Mutating a nanobody against a PRC-barrel protein

The target is a PRC-barrel domain-containing protein from Cuniculiplasma, possibly one domain of it: MISTDALIEKPVYTEKGVLVGNVYDVILDFESGNVYGLLIKDTNSNVVSEGIPISIPFRWIKSIGDAILLLTFPEKVSYNRREVN

The starting nanobody, numbered sequentially like the target, is: QVQLVESGGGSVQAGGSLRLSCAASGSTSSILAMGWFRQAPGKEREGVAALTARSGTTYYANSVKGRFTVSLDNAKNTVYLQMNSLKPEDTALYYCAAFAVRGFGSSKPLSPQYWGQGTQVTVSA

Structure prediction before any mutation:
Amino acid sequence: MISTDALIEKPVYTEKGVLVGNVYDVILDFESGNVYGLLIKDTNSNVVSEGIPISIPFRWIKSIGDAILLLTFPEKVSYNRREVN
Amino acid sequence: QVQLVESGGGSVQAGGSLRLSCAASGSTSSILAMGWFRQAPGKEREGVAALTARSGTTYYANSVKGRFTVSLDNAKNTVYLQMNSLKPEDTALYYCAAFAVRGFGSSKPLSPQYWGQGTQVTVSA
């Protein structure tokens, strides 16, 4: 079930159940006139290097309920685990 | 539901200015982004400008950058399009649109769910 109220502030989890962060805003694909995906402003530094903001394309979303579950998420840890503070 | 009412269209000579307004009413807390589209005779509808409701991130077509400014008065649920240095090629029917998800969702890209009826802008040489 999707409504616009249901997207903002929802937690986003990887396919392995790890919190990425909460939805901050949407990102438009202005050339096509569509929503591209979701912006997460404060990200979990365990899965996103330095906790930087990231975008989640809508095509990565598996389900939207009380939380957003992703189909896939790049494995940051394979490249950056020694950099996680 | 969301209702969108445009105003501010009209005729102006090249080099002139117009300001379009779009008042949103109804379920406006569900709006993620609002924007302006236009369609000239014989052309496809194209995006002009948009902004997101939460952060106010703005988007512009290359043809209008530096001339048009989109803004939002969140207290009035009204989006504006300030159009300066107007050119004859800006002549079109201008539509206000809102990005909001209505009904049960999908992971597919979302297009604007609500549209105004349009307001005509005519720019004469």

All structures and effects on binding here are computed predictions, not measurements.

Which better describes the CDR3 variant P109→S + S111→Y: a stronger binder than the starting design, or a weaker one?

Result: Neither; it is predicted to bind equivalently. Proline 109 rests against the target's N34, whereas serine only grazes target F58. Tyrosine at 111 takes up the N34 contact, so loss and gain may cancel. Neither mutation is kept.

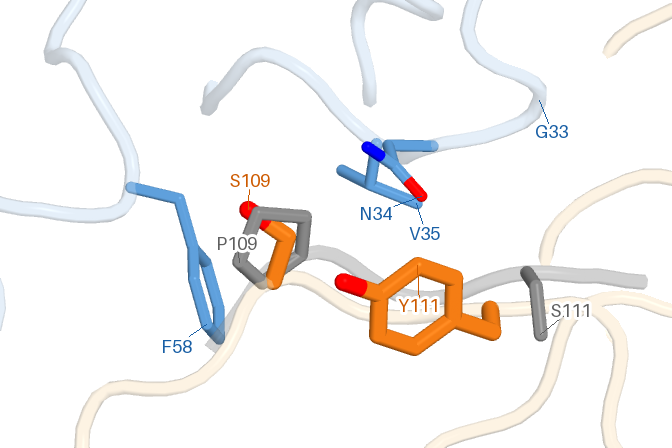
P109→S + S111→Y near target N34 and F58, with old side chains gray, new ones orange and target residues blue. Only one of the repeated predictions is pictured each time, with dashes for its possible hydrogen bonds; the text counts only contacts that most of the models share.

Suppose T28→I in CDR1 + R54→G in CDR2 were present. Would the nanobody become a poorer binder?

Result: No, a better one by prediction, and both are carried forward. Threonine 28 has no steady partner, while isoleucine lies against the target's M1 and I2, a good hydrophobic match. Glycine 54 gives up arginine's salt bridge to target E9 and its contacts with I8, Y24 and D25, making just a backbone hydrogen bond to D25. The salt bridge appears dispensable, though neither mutation can be credited alone.

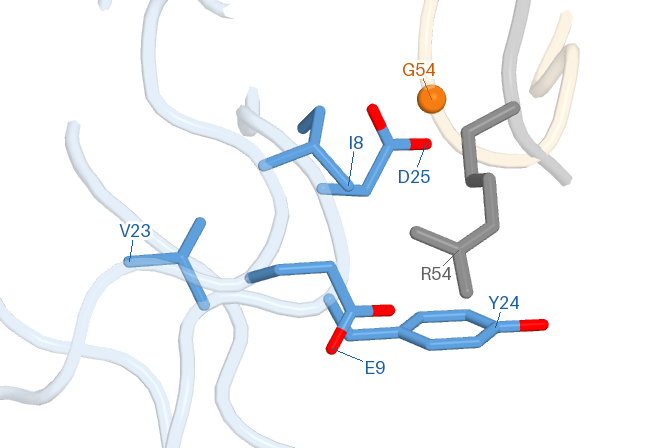
R54→G beside target I8, E9, Y24 and D25.

Does F99→W + F104→D, both in CDR3, improve binding, or is it a liability?

Result: It improves predicted binding, and both join the best design so far. Like phenylalanine, tryptophan 99 covers the target's G33 and V35. It trades N34 for L28 and hydrogen-bonds to the G33 backbone, which phenylalanine's ring cannot do. Aspartate 104 abandons target S63 and I64, while the binder's S107 settles against target I61. Tryptophan is the more plausible contributor, but it is not tested alone.

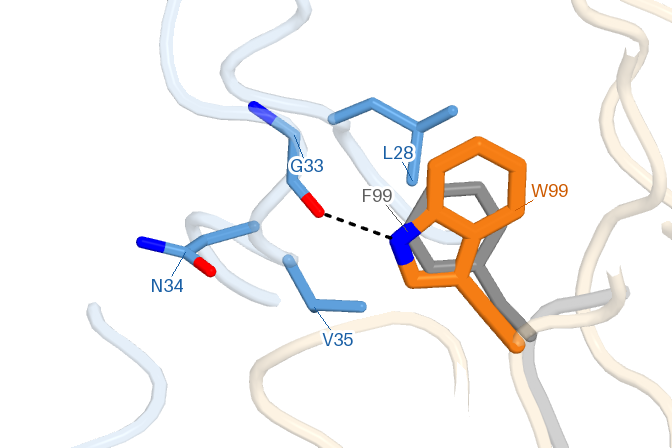
F99→W beside target L28, G33, N34 and V35.

By your best estimate, does A53→L + G54→E + W99→F strengthen, weaken or preserve binding?

Result: It weakens binding greatly, by this estimate, and no reliable complex emerges. Phenylalanine 99 was accommodated earlier, so suspicion falls on CDR2. Leucine may crowd a spot where alanine brushes target I2, S3 and D25, and glutamate 54 would put a negative charge near D25.

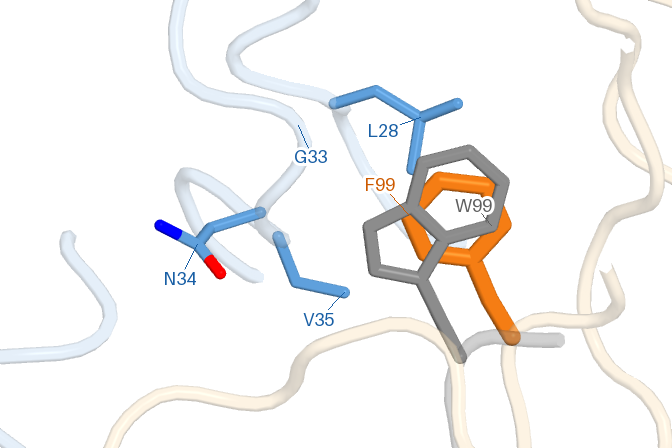
W99→F near target L28, G33, N34 and V35.

Is I28→T + T52→W a stronger binder than the best design so far, or a weaker one?

Result: A far weaker one, in the prediction, with no trustworthy placement on the target. The starting design tolerated threonine 28, which points to CDR2's position 52. Threonine there hydrogen-bonds to the target's D25 and sits against V26, a space probably too tight for tryptophan.

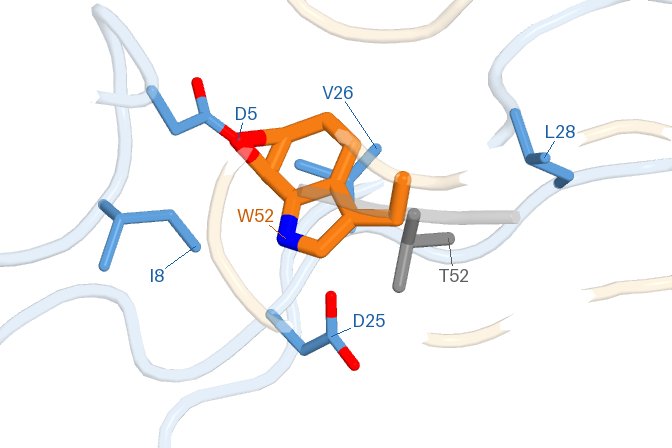
T52→W near target D25, V26 and L28.

Suppose CDR3 carried G103→K + D104→F. Would binding suffer?

Result: No, it is predicted to be about as good, and neither is kept. Position 103 finds no lasting partner either way. Phenylalanine 104 reaches the target's S63, I64 and G65, and binder P109 meets target N34, but binder S107 leaves target I61. The loop seems to exchange contacts without net gain.

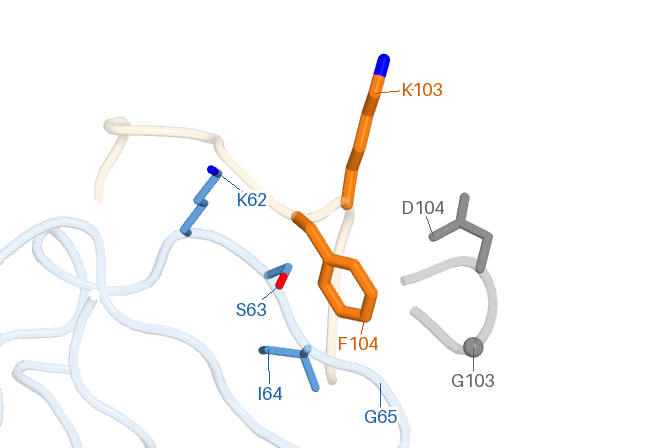
G103→K + D104→F near target S63, I64 and G65, with the old binder laid onto the new pose.

Does S55→T + D104→F + K108→R help binding, or is it a liability?

Result: Neither; it is computed to be neutral and is set aside. Threonine 55 in CDR2 retains serine's hydroxyl and its hydrogen bonds to the target's D25. In CDR3, phenylalanine 104 only skims target I64, arginine 108 grazes target F58 as lysine does, and S107 again loses target I61.

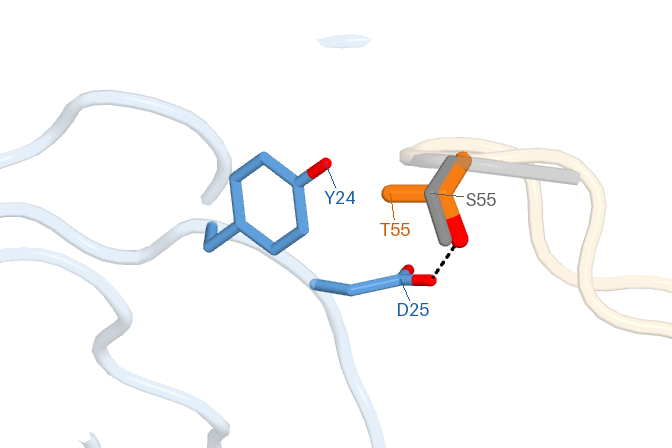
S55→T beside target Y24 and D25.

Would you expect T52→F + V101→S + S107→L to strengthen, weaken or preserve binding?

Result: It is expected to weaken binding severely, and no credible pose is found. Phenylalanine 52 cannot make threonine's hydrogen bond to target D25. In CDR3, serine 101 offers less nonpolar surface to target A6, and leucine 107 adds bulk near target I61. Any could matter, but this is another large loss involving an aromatic at 52.

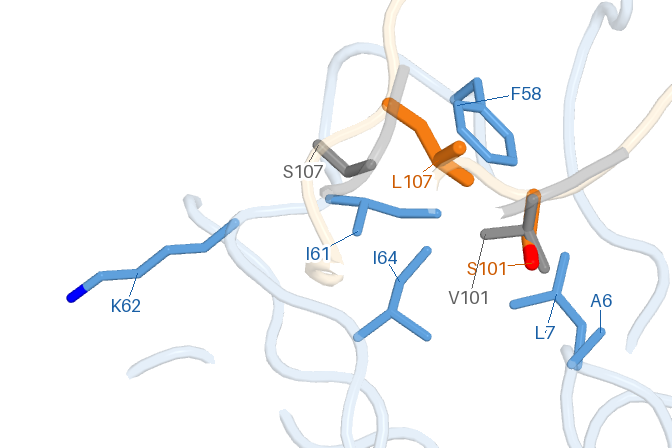
V101→S + S107→L near target A6 and I61, with the variant laid onto the earlier design's pose.

Which better describes I31→Y + G54→L: stronger than the best design so far, or weaker?

Result: Much weaker, as modelled. Tyrosine 31 in CDR1 touches the target's I2, S3 and T4 but loses isoleucine's backbone hydrogen bond with S3. Leucine 54 reaches target L7, I8, Y24 and D25 but loses glycine's bond to D25. Binder S55 shifts a hydrogen bond from D25 to the Y24 backbone, and binder I28 leaves target M1. The added bulk seems to displace better interactions.

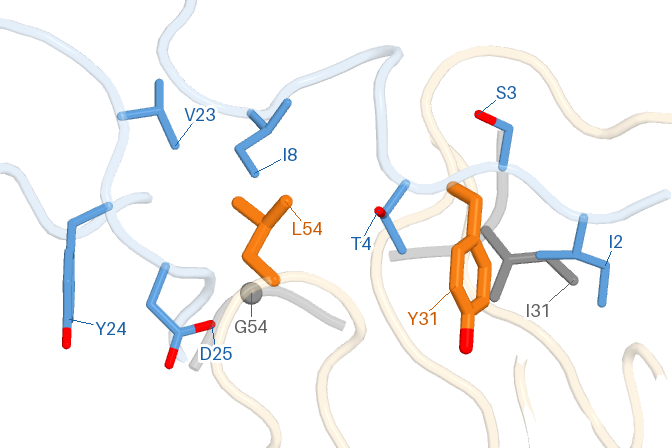
I31→Y + G54→L beside target I2, S3, T4, I8, Y24 and D25.

With S55→G + G105→D + S106→K, would the nanobody become a poorer binder?

Result: No, about as good as before by prediction, and none is kept. Glycine 55 retains only the backbone hydrogen bond to target D25, suggesting that the hydroxyl is optional. In CDR3, aspartate 105 loses glycine's backbone bond with target I64, position 106 moves its light touch from I64 to F58, and S107 leaves target I61. The contacts do not explain why these losses cost so little.

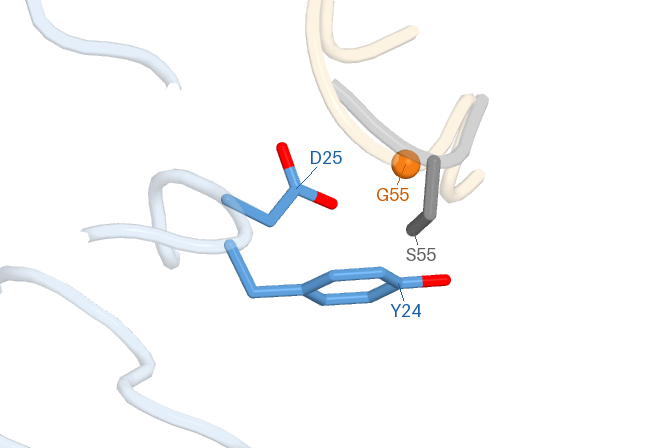
S55→G beside target Y24 and D25.

Is A50→I in CDR2 + L110→E in CDR3 an improvement or a liability?

Result: It is a large predicted liability. Isoleucine 50 still meets the target's F30, as binder A61 now does, and glutamate 110 keeps the backbone bond with target V35 and the contact with F58. However, binder I28, A33 and G54 lose target M1, L28 and D25, respectively. Extra bulk at 50 may shift the binder, and a carboxylate is a poor substitute for leucine against an aromatic ring.

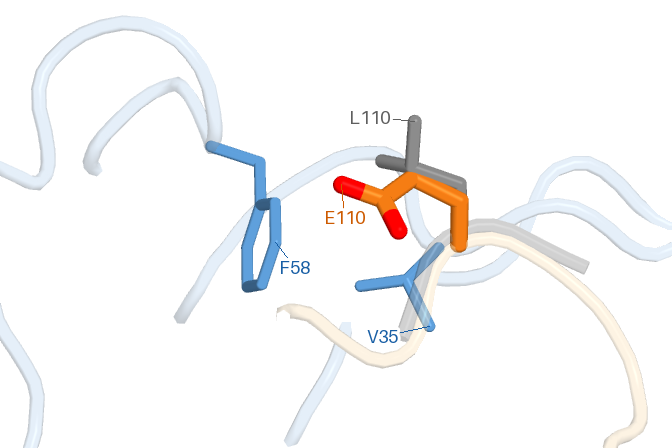
L110→E beside target V35 and F58.

By your estimate, does D104→F + G105→S + K108→R in CDR3 strengthen, weaken or preserve binding?

Result: It strengthens binding, by this estimate, and all three are carried forward. Phenylalanine 104 now nestles among the target's hydrophobic F58, I61 and I64. Serine 105 gives up the backbone bond with I64, arginine 108 has no steady partner, and S107 leaves I61. Binder T52 and P109 gain contact with target D25 and N34, respectively. The same 104 and 108 mutations were neutral alongside S55→T, so replacing glycine 105 may reshape the loop to seat the ring.

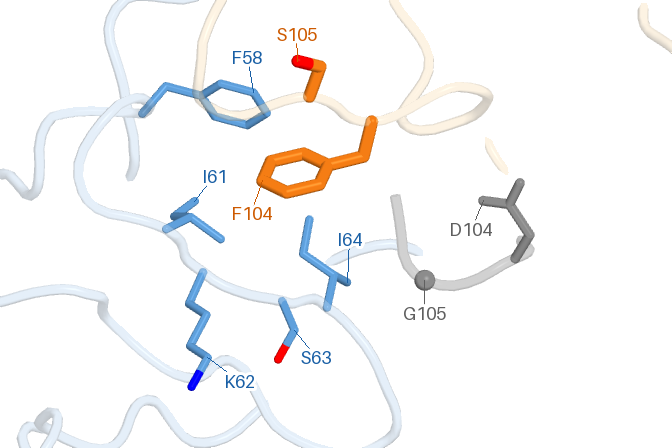
D104→F + G105→S near target F58, I61 and I64, with the old binder laid onto the new pose.

Is S29→V + L32→P + Y59→F stronger or weaker than the best design so far?

Result: Far weaker in the prediction, which yields no dependable complex. In CDR1, serine 29 only brushes the target, but leucine 32 fits against target L7 and V26, and proline could both remove that fit and distort the loop. Phenylalanine 59 in CDR2 lacks the hydroxyl that bonds to the target's L28 backbone. Their shares cannot be separated.

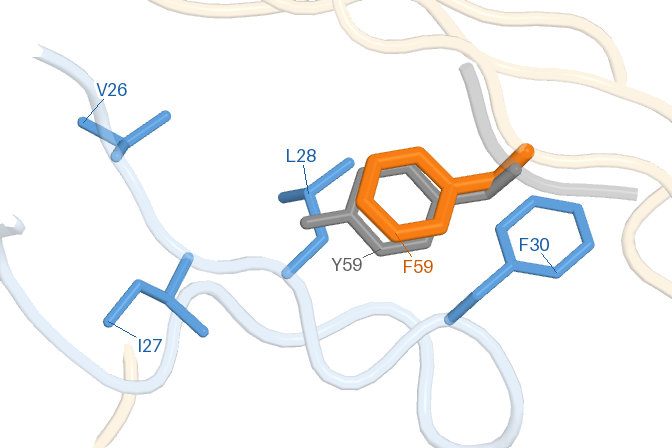
Y59→F near target L28 and F30.

Suppose CDR2 carried A50→P + G54→D. Would this make a poorer binder?

Result: Yes, a much poorer one by prediction, with no convincing pose. Proline may disrupt the strand where alanine 50 meets target F30. Aspartate 54, like glutamate earlier, could be repelled by the target's D25.

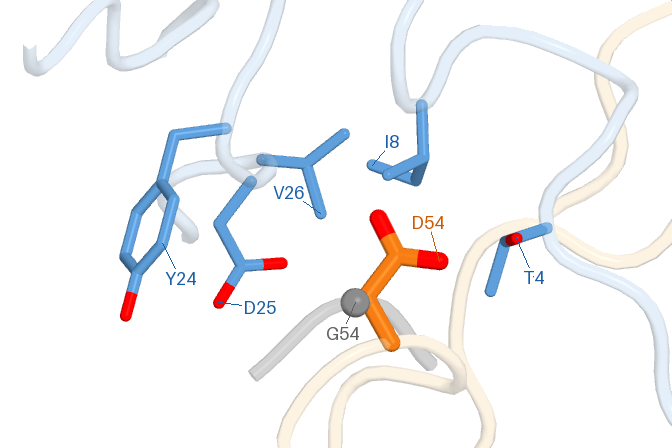
G54→D near target Y24 and D25, with the variant laid onto the earlier design's pose.

Does I28→T + S55→T + W99→F improve binding, or is it a liability?

Result: It is a predicted liability. Threonine 28 keeps target I2 and forms hydrogen bonds with the M1 and S3 backbones, but loses isoleucine's nonpolar contact with M1. Threonine 55 preserves serine's contacts. Phenylalanine 99 gains target N34 but forfeits the bond to G33, and binder V101 leaves target A6. This supports isoleucine 28 and tryptophan 99 without isolating either.

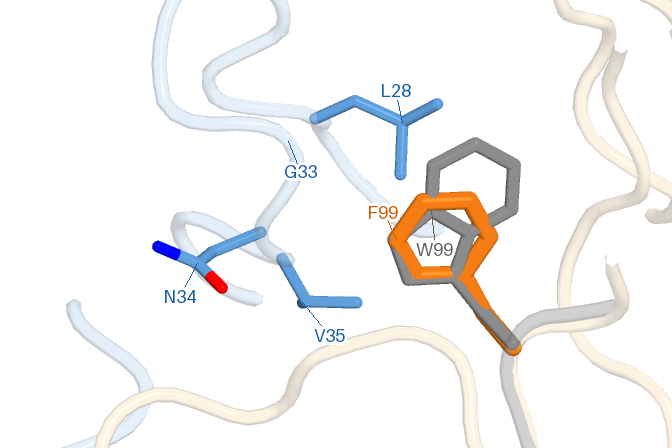
W99→F beside target L28, G33, N34 and V35.

What is your estimate for S29→D + Y59→F + S111→Q: binding strengthened, weakened or preserved?

Result: Greatly weakened, by this estimate. Positions 29 and 111 stay marginal, though aspartate 29 brings a charge near the target's N-terminus. Phenylalanine 59 still lies against target L28 and F30 but loses the hydrogen bond to L28, and binder G54 loses its bond to target D25. Both variants containing Y59→F fare much worse, suggesting that the hydroxyl matters.

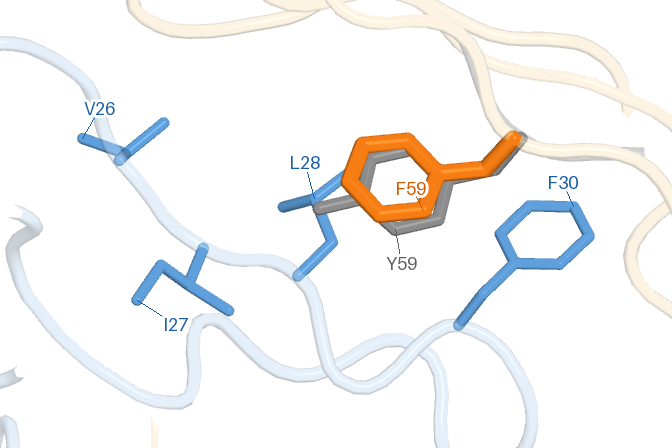
Y59→F beside target L28 and F30.

The best design overall carries T28→I + R54→G + F99→W + G105→S + K108→R, with phenylalanine restored at 104. It is predicted to bind far better than the start, through an interface modelled with moderate confidence: QVQLVESGGGSVQAGGSLRLSCAASGSISSILAMGWFRQAPGKEREGVAALTAGSGTTYYANSVKGRFTVSLDNAKNTVYLQMNSLKPEDTALYYCAAWAVRGFSSSRPLSPQYWGQGTQVTVSA

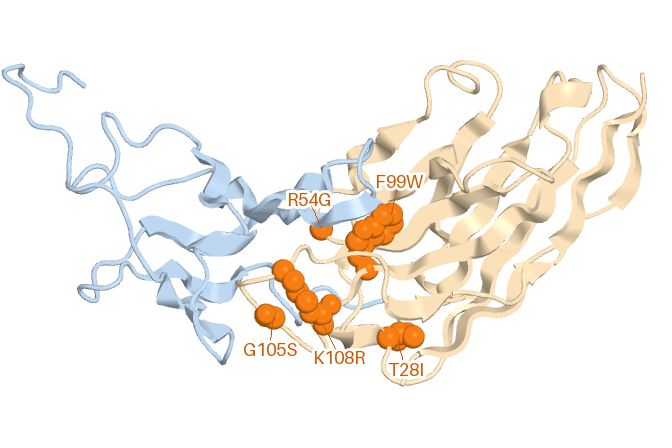
The final complex, with the target pale blue, the binder pale orange and side chains that differ from the start as orange spheres.

The predictions favor hydrophobic side chains across this site: binder I28 and I31 at the target's N-terminus, L32 against target L7 and V26, F104 among target F58, I61 and I64, and L110 against target V35 and F58. They also favor aromatics that hydrogen-bond to the target's backbone, with binder Y59 reaching L28 and W99 reaching G33. Around the target's D25, they prefer small hydrogen-bonding residues, namely binder T52, G54, S55 and T57, although 55 tolerates threonine or glycine.

They argue against aromatics at binder position 52, leucine or acids at 54, enlarging A50, prolines at 32 or 50, a charge at 110, and removing Y59's hydroxyl. Each of these was tried alongside other mutations, so the individual preferences remain inferences.